# Supplementary Note: Sequence changes in an antibody Fv against the Costars family protein ABRACL

## Sequences

The target is the Costars family protein ABRACL, and the binder is an antibody Fv, a paired VH and VL.

Target sequence: MNVEHEVSLLIDEIRRLGSKNADGKTSVKFGVLFNDDQCANLFEALVGTLKAAKRKKVITFDGELLLQGVHDNVDVVLLQD

Starting design, VH and VL: VH: QVQLVQSGAEVKKPGSSVKVSCKASGGAIELLVISWVRQAPGQGLEWMGWIFPIFDMINYAQKFQGRVIITADESSNTAYMELNSLKSEDTAVYYCAKGKDFGVAEEHPRFLVYFNIWGQGTMVTVSS VL: DIVLTQTPLSLPVSLGDQASISCRSSQSLVYNDGNNALHWYLQKPGQSPKLLIYKASNRYSGVPDRFSGSGSGTDFTLKISRVEAEDLGVYFCSQTLGANAITFGAGTKLELK

This is the structural model for those sequences.
Amino acid sequence: MNVEHEVSLLIDEIRRLGSKNADGKTSVKFGVLFNDDQCANLFEALVGTLKAAKRKKVITFDGELLLQGVHDNVDVVLLQD
Amino acid sequence: QVQLVQSGAEVKKPGSSVKVSCKASGGAIELLVISWVRQAPGQGLEWMGWIFPIFDMINYAQKFQGRVIITADESSNTAYMELNSLKSEDTAVYYCAKGKDFGVAEEHPRFLVYFNIWGQGTMVTVSS
Amino acid sequence: DIVLTQTPLSLPVSLGDQASISCRSSQSLVYNDGNNALHWYLQKPGQSPKLLIYKASNRYSGVPDRFSGSGSGTDFTLKISRVEAEDLGVYFCSQTLGANAITFGAGTKLELK
Repeated sequence: MNVEHEVSLLIDEIRRLGSKNADGKTSVKFGVLFNDDQCANLFEALVGTLKAAKRKKVITFDGELLLQGVHDNVDVVLLQD
Repeated sequence: QVQLVQSGAEVKKPGSSVKVSCKASGGAIELLVISWVRQAPGQGLEWMGWIFPIFDMINYAQKFQGRVIITADESSNTAYMELNSLKSEDTAVYYCAKGKDFGVAEEHPRFLVYFNIWGQGTMVTVSS
Repeated sequence: DIVLTQTPLSLPVSLGDQASISCRSSQSLVYNDGNNALHWYLQKPGQSPKLLIYKASNRYSGVPDRFSGSGSGTDFTLKISRVEAEDLGVYFCSQTLGANAITFGAGTKLELK
């Protein structure tokens, strides 16, 4: 619907697919999100939603670029519960 | 689910320009990859370019480089394709289409994109 | 540019026939993740193209199971197990491996005998 709504859906999916890291924050691999059937149905362009969420400081991930098959092991970390 | 609704048919003279709009609903345009594809009467499909606004990325097919301008306006949730210096062979139906399964590389975008949602098409007729 | 060659260009059928459409690429379409960047669309008369098959073999949502895609690398096939009237139209393959040079096959017109 809008960017705020897309980001809220992303938070729910990170919580569903992720687990707590050493810092106590929920984390999930980019490849897990990208390959998940529910995420594929929810997000028309997952990488765009991830970028928007990072700009809003809702999530973080290292680097500027996320490519399927290359960055599958990059952690996407939820910054707030 | 995203829907794409395009502006109406246009009749243009050679040498002029046309600007076709593609309004998105059910999704934010800045998060989408929007391609433009045209089809001359009785012919096949020809990709013109795409835009991915959140990354400030635009790519044009070599054939259209210098004549096509693709933009997106986040406030109106609308993408645009402008084709300049029109000729009779530019007579075609122009489609916008949304891509899926997109990846981005900084230097050379490499992405696996298929067009899962298409606009209804806009007929542009170029005649004197 | 990656050239896609479809055969046949015209495929006359009777309803209920099996149909098979070939798409051959001038170079391998295998992407870094192992998927093939080859997709199939149907354009019915007077309509926009509609996605049928993505990544060579995956049926898009709402597409009947009589449609199947197969192949890898350079040789790809779309099959329709039992042609119905709503399947008539022009089928296009498309490749998206070349980031700045997306291309389509010339199309295969599925039509009644």

Binder residues carry the prefix H: for the heavy chain or L: for the light chain; residues without a prefix belong to the target. Numbering is sequential along each chain, not an antibody scheme. Structures and outcomes alike are computed, and the label on each design reflects a modelled estimate of binding, not a measurement.

## The site

In the starting model the heavy chain makes the clear contacts. Glu44, an acidic loop residue of the target, is the polar center: H:Lys98 forms a salt bridge with it, H:Asn116 hydrogen bonds to it, and H:Leu32 and H:Lys100 lie against it. The H:Lys100 side chain also hydrogen bonds to the backbone of Ala40 and Phe43. Around this lies a more apolar surface. H:Leu31 covers Val3, Glu6, Gly48 and Thr49, while H:Phe52, H:Ile54 and H:Phe55 line the helix from Val47 to Arg55. H:Asp101 sits against Phe34.

Each design below is compared with the parent, the best design so far.

## Isoleucine in place of H:Phe102, methionine in place of H:Leu112

Both mutations are in CDR-H3. In the parent, H:Phe102 only grazes Val47 and H:Leu112 only grazes Gln68.

Predicted affinity is essentially unchanged, and the parent is kept. H:Ile102 now rests against Val47, but H:Met112 has no lasting contact and H:Asn116 loses its hydrogen bond to Glu44. A small apolar gain set against a polar loss may explain the near tie.

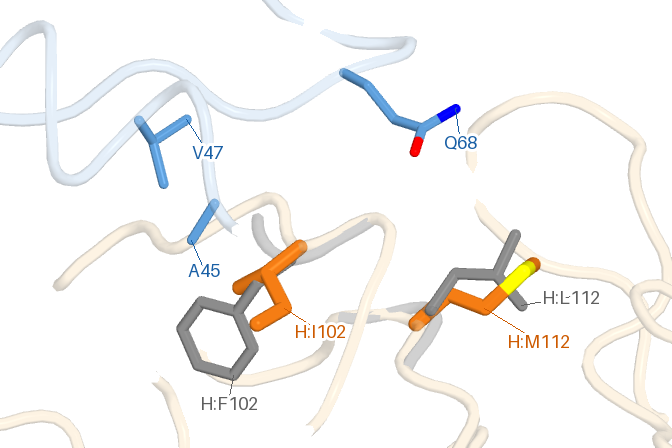
Isoleucine in place of H:Phe102 and methionine in place of H:Leu112, near Ala45, Val47 and Gln68; old side chains are gray, new ones orange and target residues blue. Dashes in these pictures mark polar contacts in a single prediction; the text goes by what most predictions agree on, which may be fewer bonds.

## Serine in place of H:Leu31, isoleucine in place of H:Leu112, threonine in place of H:Asn116

H:Leu31 in CDR-H1 covers Val3, Glu6, Gly48 and Thr49. H:Leu112 skims Gln68, and H:Asn116 hydrogen bonds to Glu44.

The calculation disfavors this design, which is set aside. It gives no reliable placement for the three new side chains, so their contacts cannot be described. Serine is smaller and more polar than leucine and probably covers Val3 less well, though the other two mutations may share the blame.

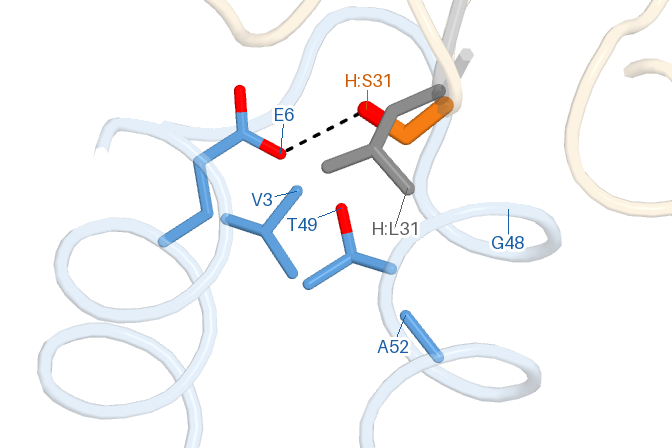
Serine in place of H:Leu31, near Val3, Glu6, Gly48, Thr49 and Ala52.

## Arginine in place of H:Met57, leucine in place of H:Asp101, proline in place of H:Val113

H:Asp101 lies against Phe34 in the parent. H:Met57 in CDR-H2 and H:Val113 in CDR-H3 have no lasting target contact.

Predicted affinity increases by a large margin, and this design becomes the parent. H:Leu101 now lies against Ala45 and pairs backbone to backbone with Glu44. H:Arg57 just reaches Leu65, and H:Pro113 still touches nothing. Nearby, H:Val104 settles against Val47 and pairs through its backbone with Gln68, while the H:Lys100 side chain adds a hydrogen bond to the backbone of Asn41. Replacing aspartate removes a negative charge close to the acidic Glu44, a plausible contribution, but the three mutations are not separated.

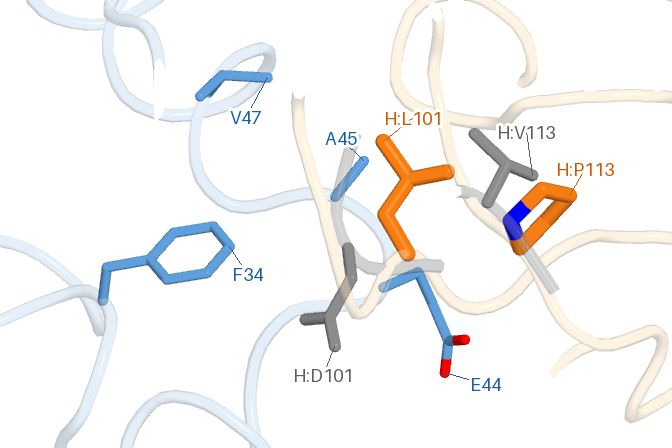
Leucine in place of H:Asp101 and proline in place of H:Val113, near Phe34, Glu44, Ala45 and Val47.

## Methionine in place of H:Gly26, leucine in place of H:Ala28, lysine in place of H:Leu31

All three mutations fall in CDR-H1. In the new parent, H:Gly26 brushes Met1, H:Ala28 pairs backbone to backbone with Met1, and H:Leu31 lies against Val3 and Glu6.

This design is predicted to bind much more weakly, and the parent stays. The model places none of the new side chains with confidence. Lysine could in principle attract Glu6, but it also brings a charge to the apolar surface of Val3, which may cost more. The two larger residues near Met1 could contribute as well.

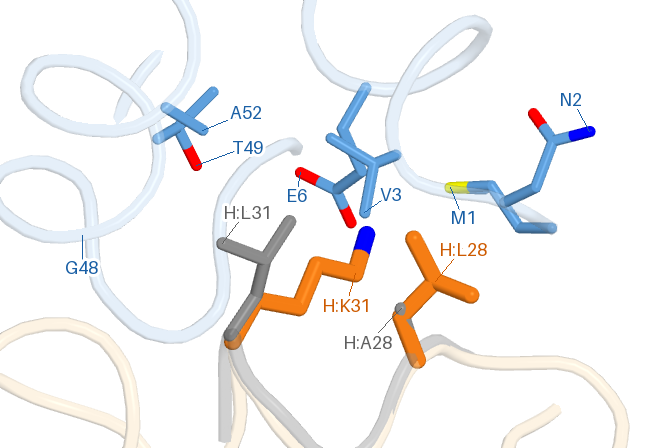
Lysine in place of H:Leu31 and leucine in place of H:Ala28, laid onto the earlier design's pose, near Met1, Asn2, Val3, Glu6, Gly48, Thr49 and Ala52.

## Methionine in place of H:Gly26, histidine in place of H:Phe52, tyrosine in place of H:Leu101

H:Gly26 again lies at the edge of Met1. H:Phe52 in CDR-H2 covers Ala45, Val47 and Gly48, and H:Leu101 combines its backbone pairing to Glu44 with contact on Ala45.

The predicted effect is strongly negative, so the mutations are not carried forward. No new contact can be read from the uncertain model. Histidine is more polar than phenylalanine and likely suits the apolar surface around Val47 less well; the share due to tyrosine or methionine is unknown.

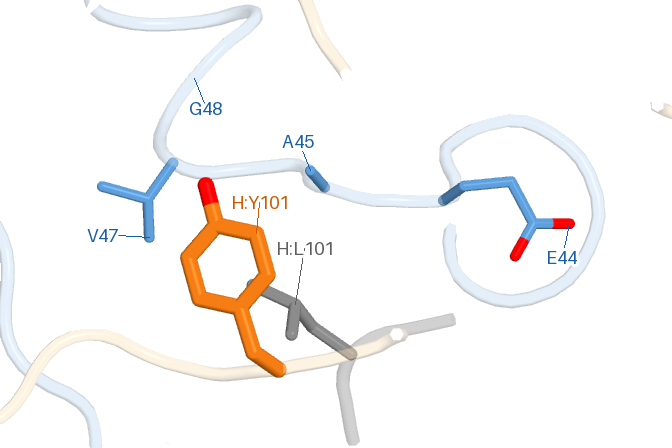
Tyrosine in place of H:Leu101, near Glu44, Ala45, Val47 and Gly48.

## Proline in place of H:Gly26, proline in place of H:Glu106

H:Gly26 is at the margin, near Met1. H:Glu106 in CDR-H3 rests against Leu67 and Val70.

The calculation favors this design, and it becomes the parent. H:Pro26 still only grazes Met1, and H:Pro106 keeps the contacts with Leu67 and Val70. Elsewhere, H:Lys100 gains a salt bridge with Glu44. Proline places an uncharged side chain against two apolar residues where glutamate had placed a charge, which may help. The mutations are tested only together, so neither earns the credit alone.

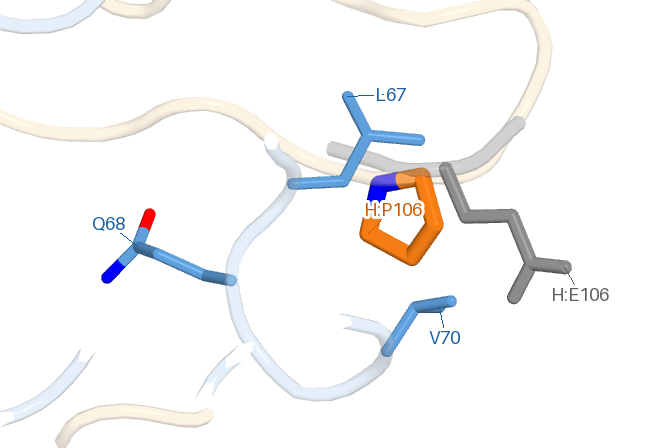
Proline in place of H:Glu106, near Leu67, Gln68 and Val70.

## Lysine in place of H:Arg57, isoleucine in place of H:Leu101, arginine in place of L:Tyr31

In this parent H:Arg57 lies along Leu65, and H:Leu101 keeps its contacts with Glu44 and Ala45. L:Tyr31 in CDR-L1 both hydrogen bonds to Gln68 and lies against it.

Predicted affinity falls sharply, and the parent is retained. The new side chains have no dependable position. Two of the mutations are chemically mild, so the exchange of an aromatic ring for a charged chain at L:31 is a reasonable suspect, but this design does not isolate it.

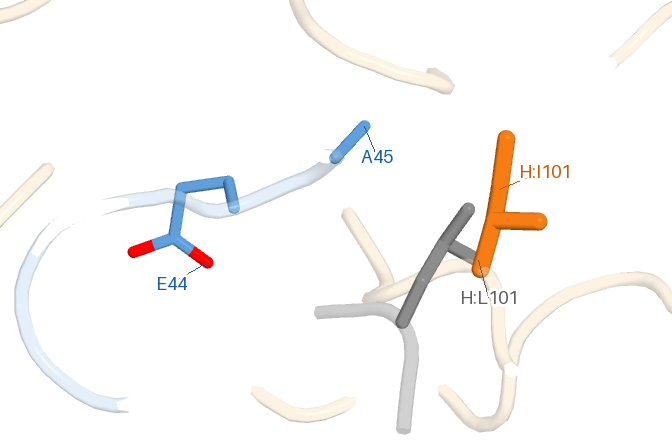
Isoleucine in place of H:Leu101, near Glu44 and Ala45.

## Glutamine in place of H:Phe52, phenylalanine in place of H:Lys100, methionine in place of H:Phe111

H:Phe52 covers Ala45, Val47 and Gly48. H:Lys100 holds a salt bridge with Glu44, and its side chain hydrogen bonds to the backbone of Ala40, Asn41 and Phe43. H:Phe111 lies against Leu65.

The design is predicted to destabilize the complex severely and is dropped. Its interface is too uncertain to list replacement contacts. Phenylalanine cannot supply the positive charge that lysine offers Glu44, a likely part of the loss, although two aromatic contacts are altered at the same time.

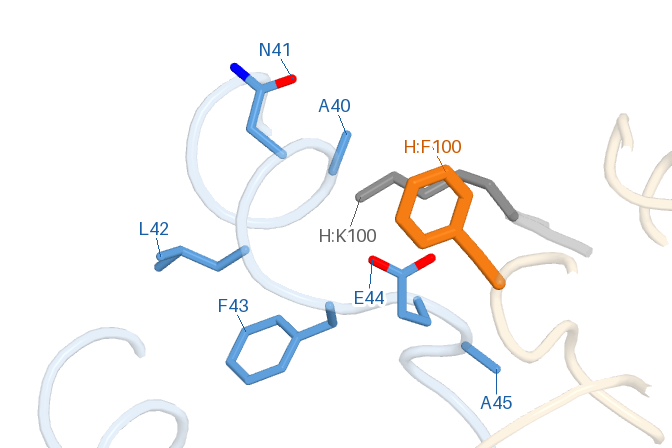
Phenylalanine in place of H:Lys100, laid onto the earlier design's pose, near Ala40, Asn41, Leu42, Phe43, Glu44 and Ala45.

## Valine in place of H:Leu32, tryptophan in place of H:Ile54, leucine in place of H:Phe102

H:Leu32 sits against Glu44, H:Ile54 against Gly48, Lys51 and Ala52, and H:Phe102 skims Phe34 and Gln68.

A large drop in predicted affinity follows, leaving the parent in place. None of the three replacements is placed reliably. Tryptophan is much larger than isoleucine and may be too bulky for its position beside Gly48 and Ala52, but the three effects cannot be separated.

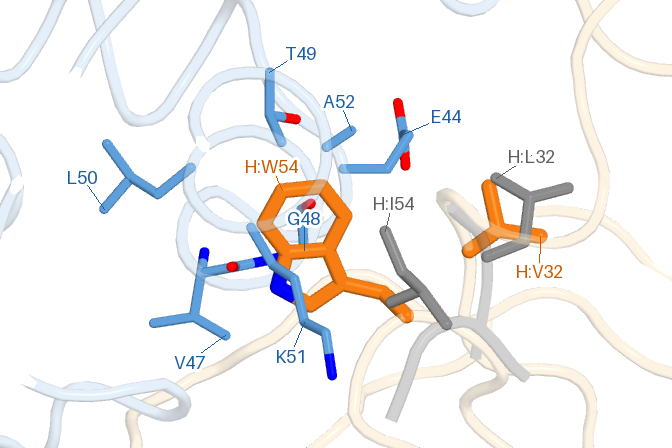
Tryptophan in place of H:Ile54 and valine in place of H:Leu32, laid onto the earlier design's pose, near Glu44, Val47, Gly48, Thr49, Leu50, Lys51 and Ala52.

## Isoleucine in place of H:Leu101, leucine in place of L:Ala37

H:Leu101 pairs with the Glu44 backbone and touches Ala45. L:Ala37 in CDR-L1 has no lasting target contact.

The calculation disfavors the pair, and the parent remains. H:Ile101 retains both contacts, and L:Leu37 still touches nothing. The changes are nearby: H:Phe52 loses Val47, H:Lys100 loses its hydrogen bond to the Asn41 backbone, and H:Val104 trades Phe34 for Leu65. These contacts do not show which mutation is responsible.

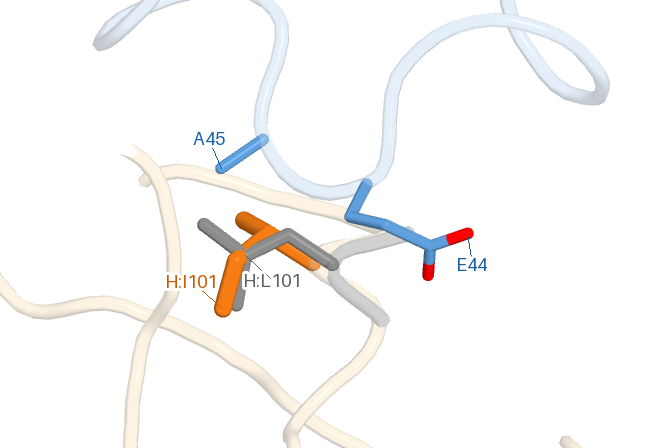
Isoleucine in place of H:Leu101, near Glu44 and Ala45.

## Arginine in place of H:Lys98, leucine in place of L:Tyr31

H:Lys98 forms a salt bridge with Glu44, and L:Tyr31 hydrogen bonds to Gln68 while lying against it.

This design is predicted to bind more weakly and is not adopted. H:Arg98 preserves the salt bridge, as its matching charge would suggest, but L:Leu31 loses Gln68 altogether. H:Lys100 also gives up its salt bridge with Glu44 and its bond to the Asn41 backbone. Leucine's side chain cannot hydrogen bond, which probably explains part of the decrease.

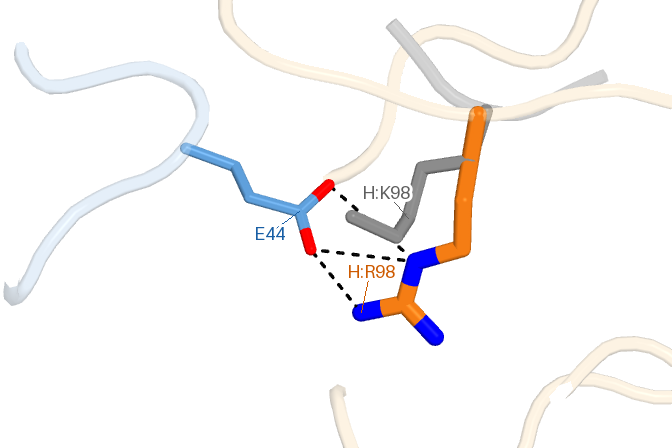
Arginine in place of H:Lys98, near Glu44.

## Isoleucine in place of H:Leu32, glutamate in place of H:Phe111

H:Leu32 rests on Glu44, and H:Phe111 covers Leu65.

The predicted effect is negative and large, and the parent stands. The model leaves both new side chains unresolved. Glutamate puts a charge where an aromatic ring had met apolar Leu65, the likelier source of trouble, although isoleucine at H:32 is not cleared.

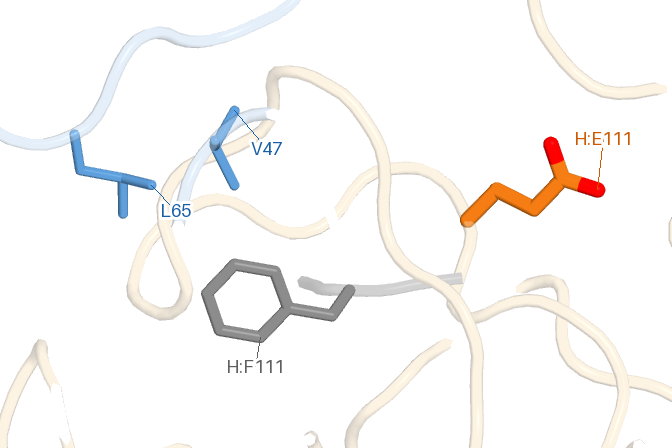
Glutamate in place of H:Phe111, laid onto the earlier design's pose, near Val47 and Leu65.

## Glycine in place of H:Phe52, isoleucine in place of H:Phe55, methionine in place of L:Asp33

H:Phe52 covers Ala45, Val47 and Gly48. H:Phe55 spreads over Val47, Gly48, Lys51, Glu64 and Leu65, and L:Asp33 hydrogen bonds to Gln68.

Predicted affinity decreases greatly, and the design goes no further. No replacement contact is confidently modelled. Glycine has no side chain to cover the surface that H:Phe52 occupied, so lost apolar contact is a probable factor alongside the other two mutations.

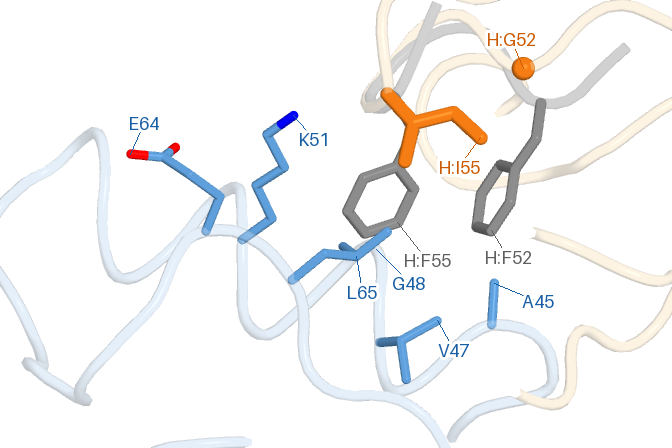
Isoleucine in place of H:Phe55 and glycine in place of H:Phe52, near Ala45, Val47, Gly48, Lys51, Glu64 and Leu65.

## Aspartate in place of H:Leu31, aspartate in place of H:Ala105

H:Leu31 lies against Val3 and Glu6, and H:Ala105 in CDR-H3 lightly meets Leu67 and Gln68.

The complex is predicted to be strongly destabilized, and the parent is kept. Neither aspartate has a trustworthy position. At H:31 the mutation replaces an apolar side chain facing Val3 with a charged one, and that charge has the same sign as Glu6; both features plausibly hurt.

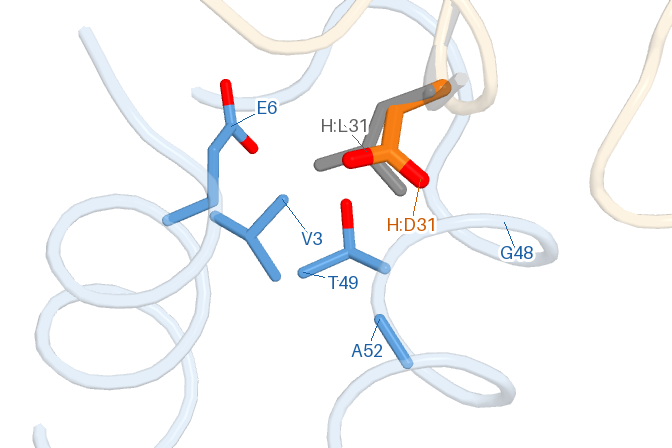
Aspartate in place of H:Leu31, laid onto the earlier design's pose, near Val3, Glu6, Gly48, Thr49 and Ala52.

## Leucine in place of H:Phe55, valine in place of H:Leu101, leucine in place of H:Val104

H:Phe55 covers Val47, Gly48, Lys51, Glu64 and Leu65. H:Leu101 meets Glu44 and Ala45. H:Val104 touches Phe34, Val47 and Leu67, and its backbone hydrogen bonds to Gln68.

The calculation strongly disfavors this design, so the parent is unchanged. H:Leu55 keeps only Lys51 and Leu65, and H:Leu104 keeps only Leu67, without the backbone bonds to Gln68. H:Val101 retains its contacts. Salt bridges from H:Glu30 to Arg55 and from H:Lys100 to Glu44 also disappear. Leucine is smaller than phenylalanine and lacks its ring, which may account for the reduced coverage at H:55.

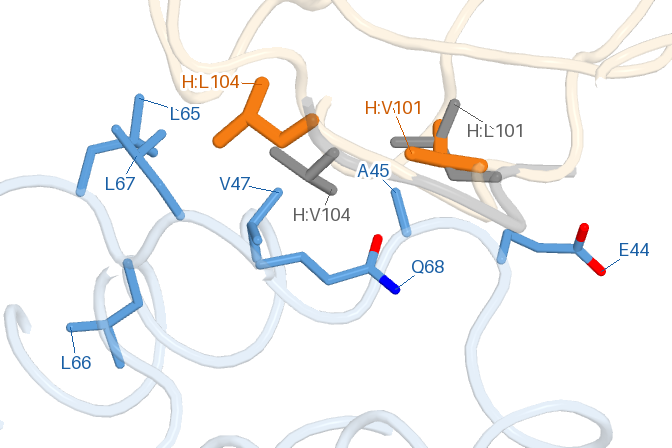
Leucine in place of H:Val104 and valine in place of H:Leu101, near Glu44, Ala45, Val47, Leu65, Leu66, Leu67 and Gln68.

## The final design

The best design is the one with proline at H:26 and H:106, built on the parent with H:Arg57, H:Leu101 and H:Pro113. Its predicted affinity is far higher than that of the starting design.

Final design, VH and VL: VH: QVQLVQSGAEVKKPGSSVKVSCKASPGAIELLVISWVRQAPGQGLEWMGWIFPIFDRINYAQKFQGRVIITADESSNTAYMELNSLKSEDTAVYYCAKGKLFGVAPEHPRFLPYFNIWGQGTMVTVSS VL: DIVLTQTPLSLPVSLGDQASISCRSSQSLVYNDGNNALHWYLQKPGQSPKLLIYKASNRYSGVPDRFSGSGSGTDFTLKISRVEAEDLGVYFCSQTLGANAITFGAGTKLELK

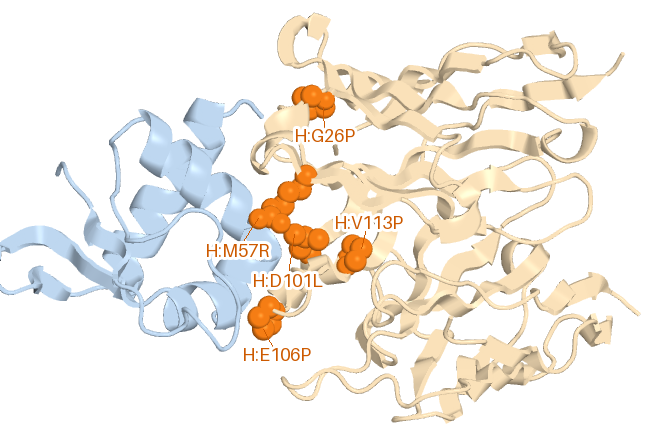
The whole final complex, with the target in pale blue, the binder in pale orange, and the side chains that differ from the start as orange spheres.

## What this target wants from a binder

The predictions favor positive charge facing Glu44. H:Lys98 and H:Lys100 supply it in the final model, and H:Lys100 also holds the backbone of Ala40, Asn41 and Phe43. Arginine at H:98 preserves the salt bridge, but its own effect is unresolved. Phenylalanine at H:100 appears only in a much weaker design.

Around Val47 and Gly48, large aromatic side chains look best. Histidine, glutamine and glycine at H:52, and isoleucine and leucine at H:55, all occur in strongly disfavored designs. H:Ile54 fits beside them, and tryptophan there is a risk. Near Val3, H:31 favors an apolar leucine: serine, lysine and aspartate all accompany losses. H:Phe111 suits Leu65 better than methionine or glutamate appears to, though again only in combination.

At H:101, leucine is the preferred choice so far. Tyrosine, isoleucine and valine all appear in weaker designs, even where isoleucine or valine keeps the same contacts. Beside Leu67 and Val70, uncharged H:Pro106 is compatible with improvement. At the light-chain edge, L:Tyr31 and L:Asp33 both hydrogen bond to Gln68, and designs that replace them lose predicted affinity.

The things to avoid are acidic residues near Glu44 or Glu6, charge against the apolar patches, and shrinking the aromatic residues that cover Val47 and Leu65. Because every design combines mutations, these are preferences to test singly, not settled rules for each residue.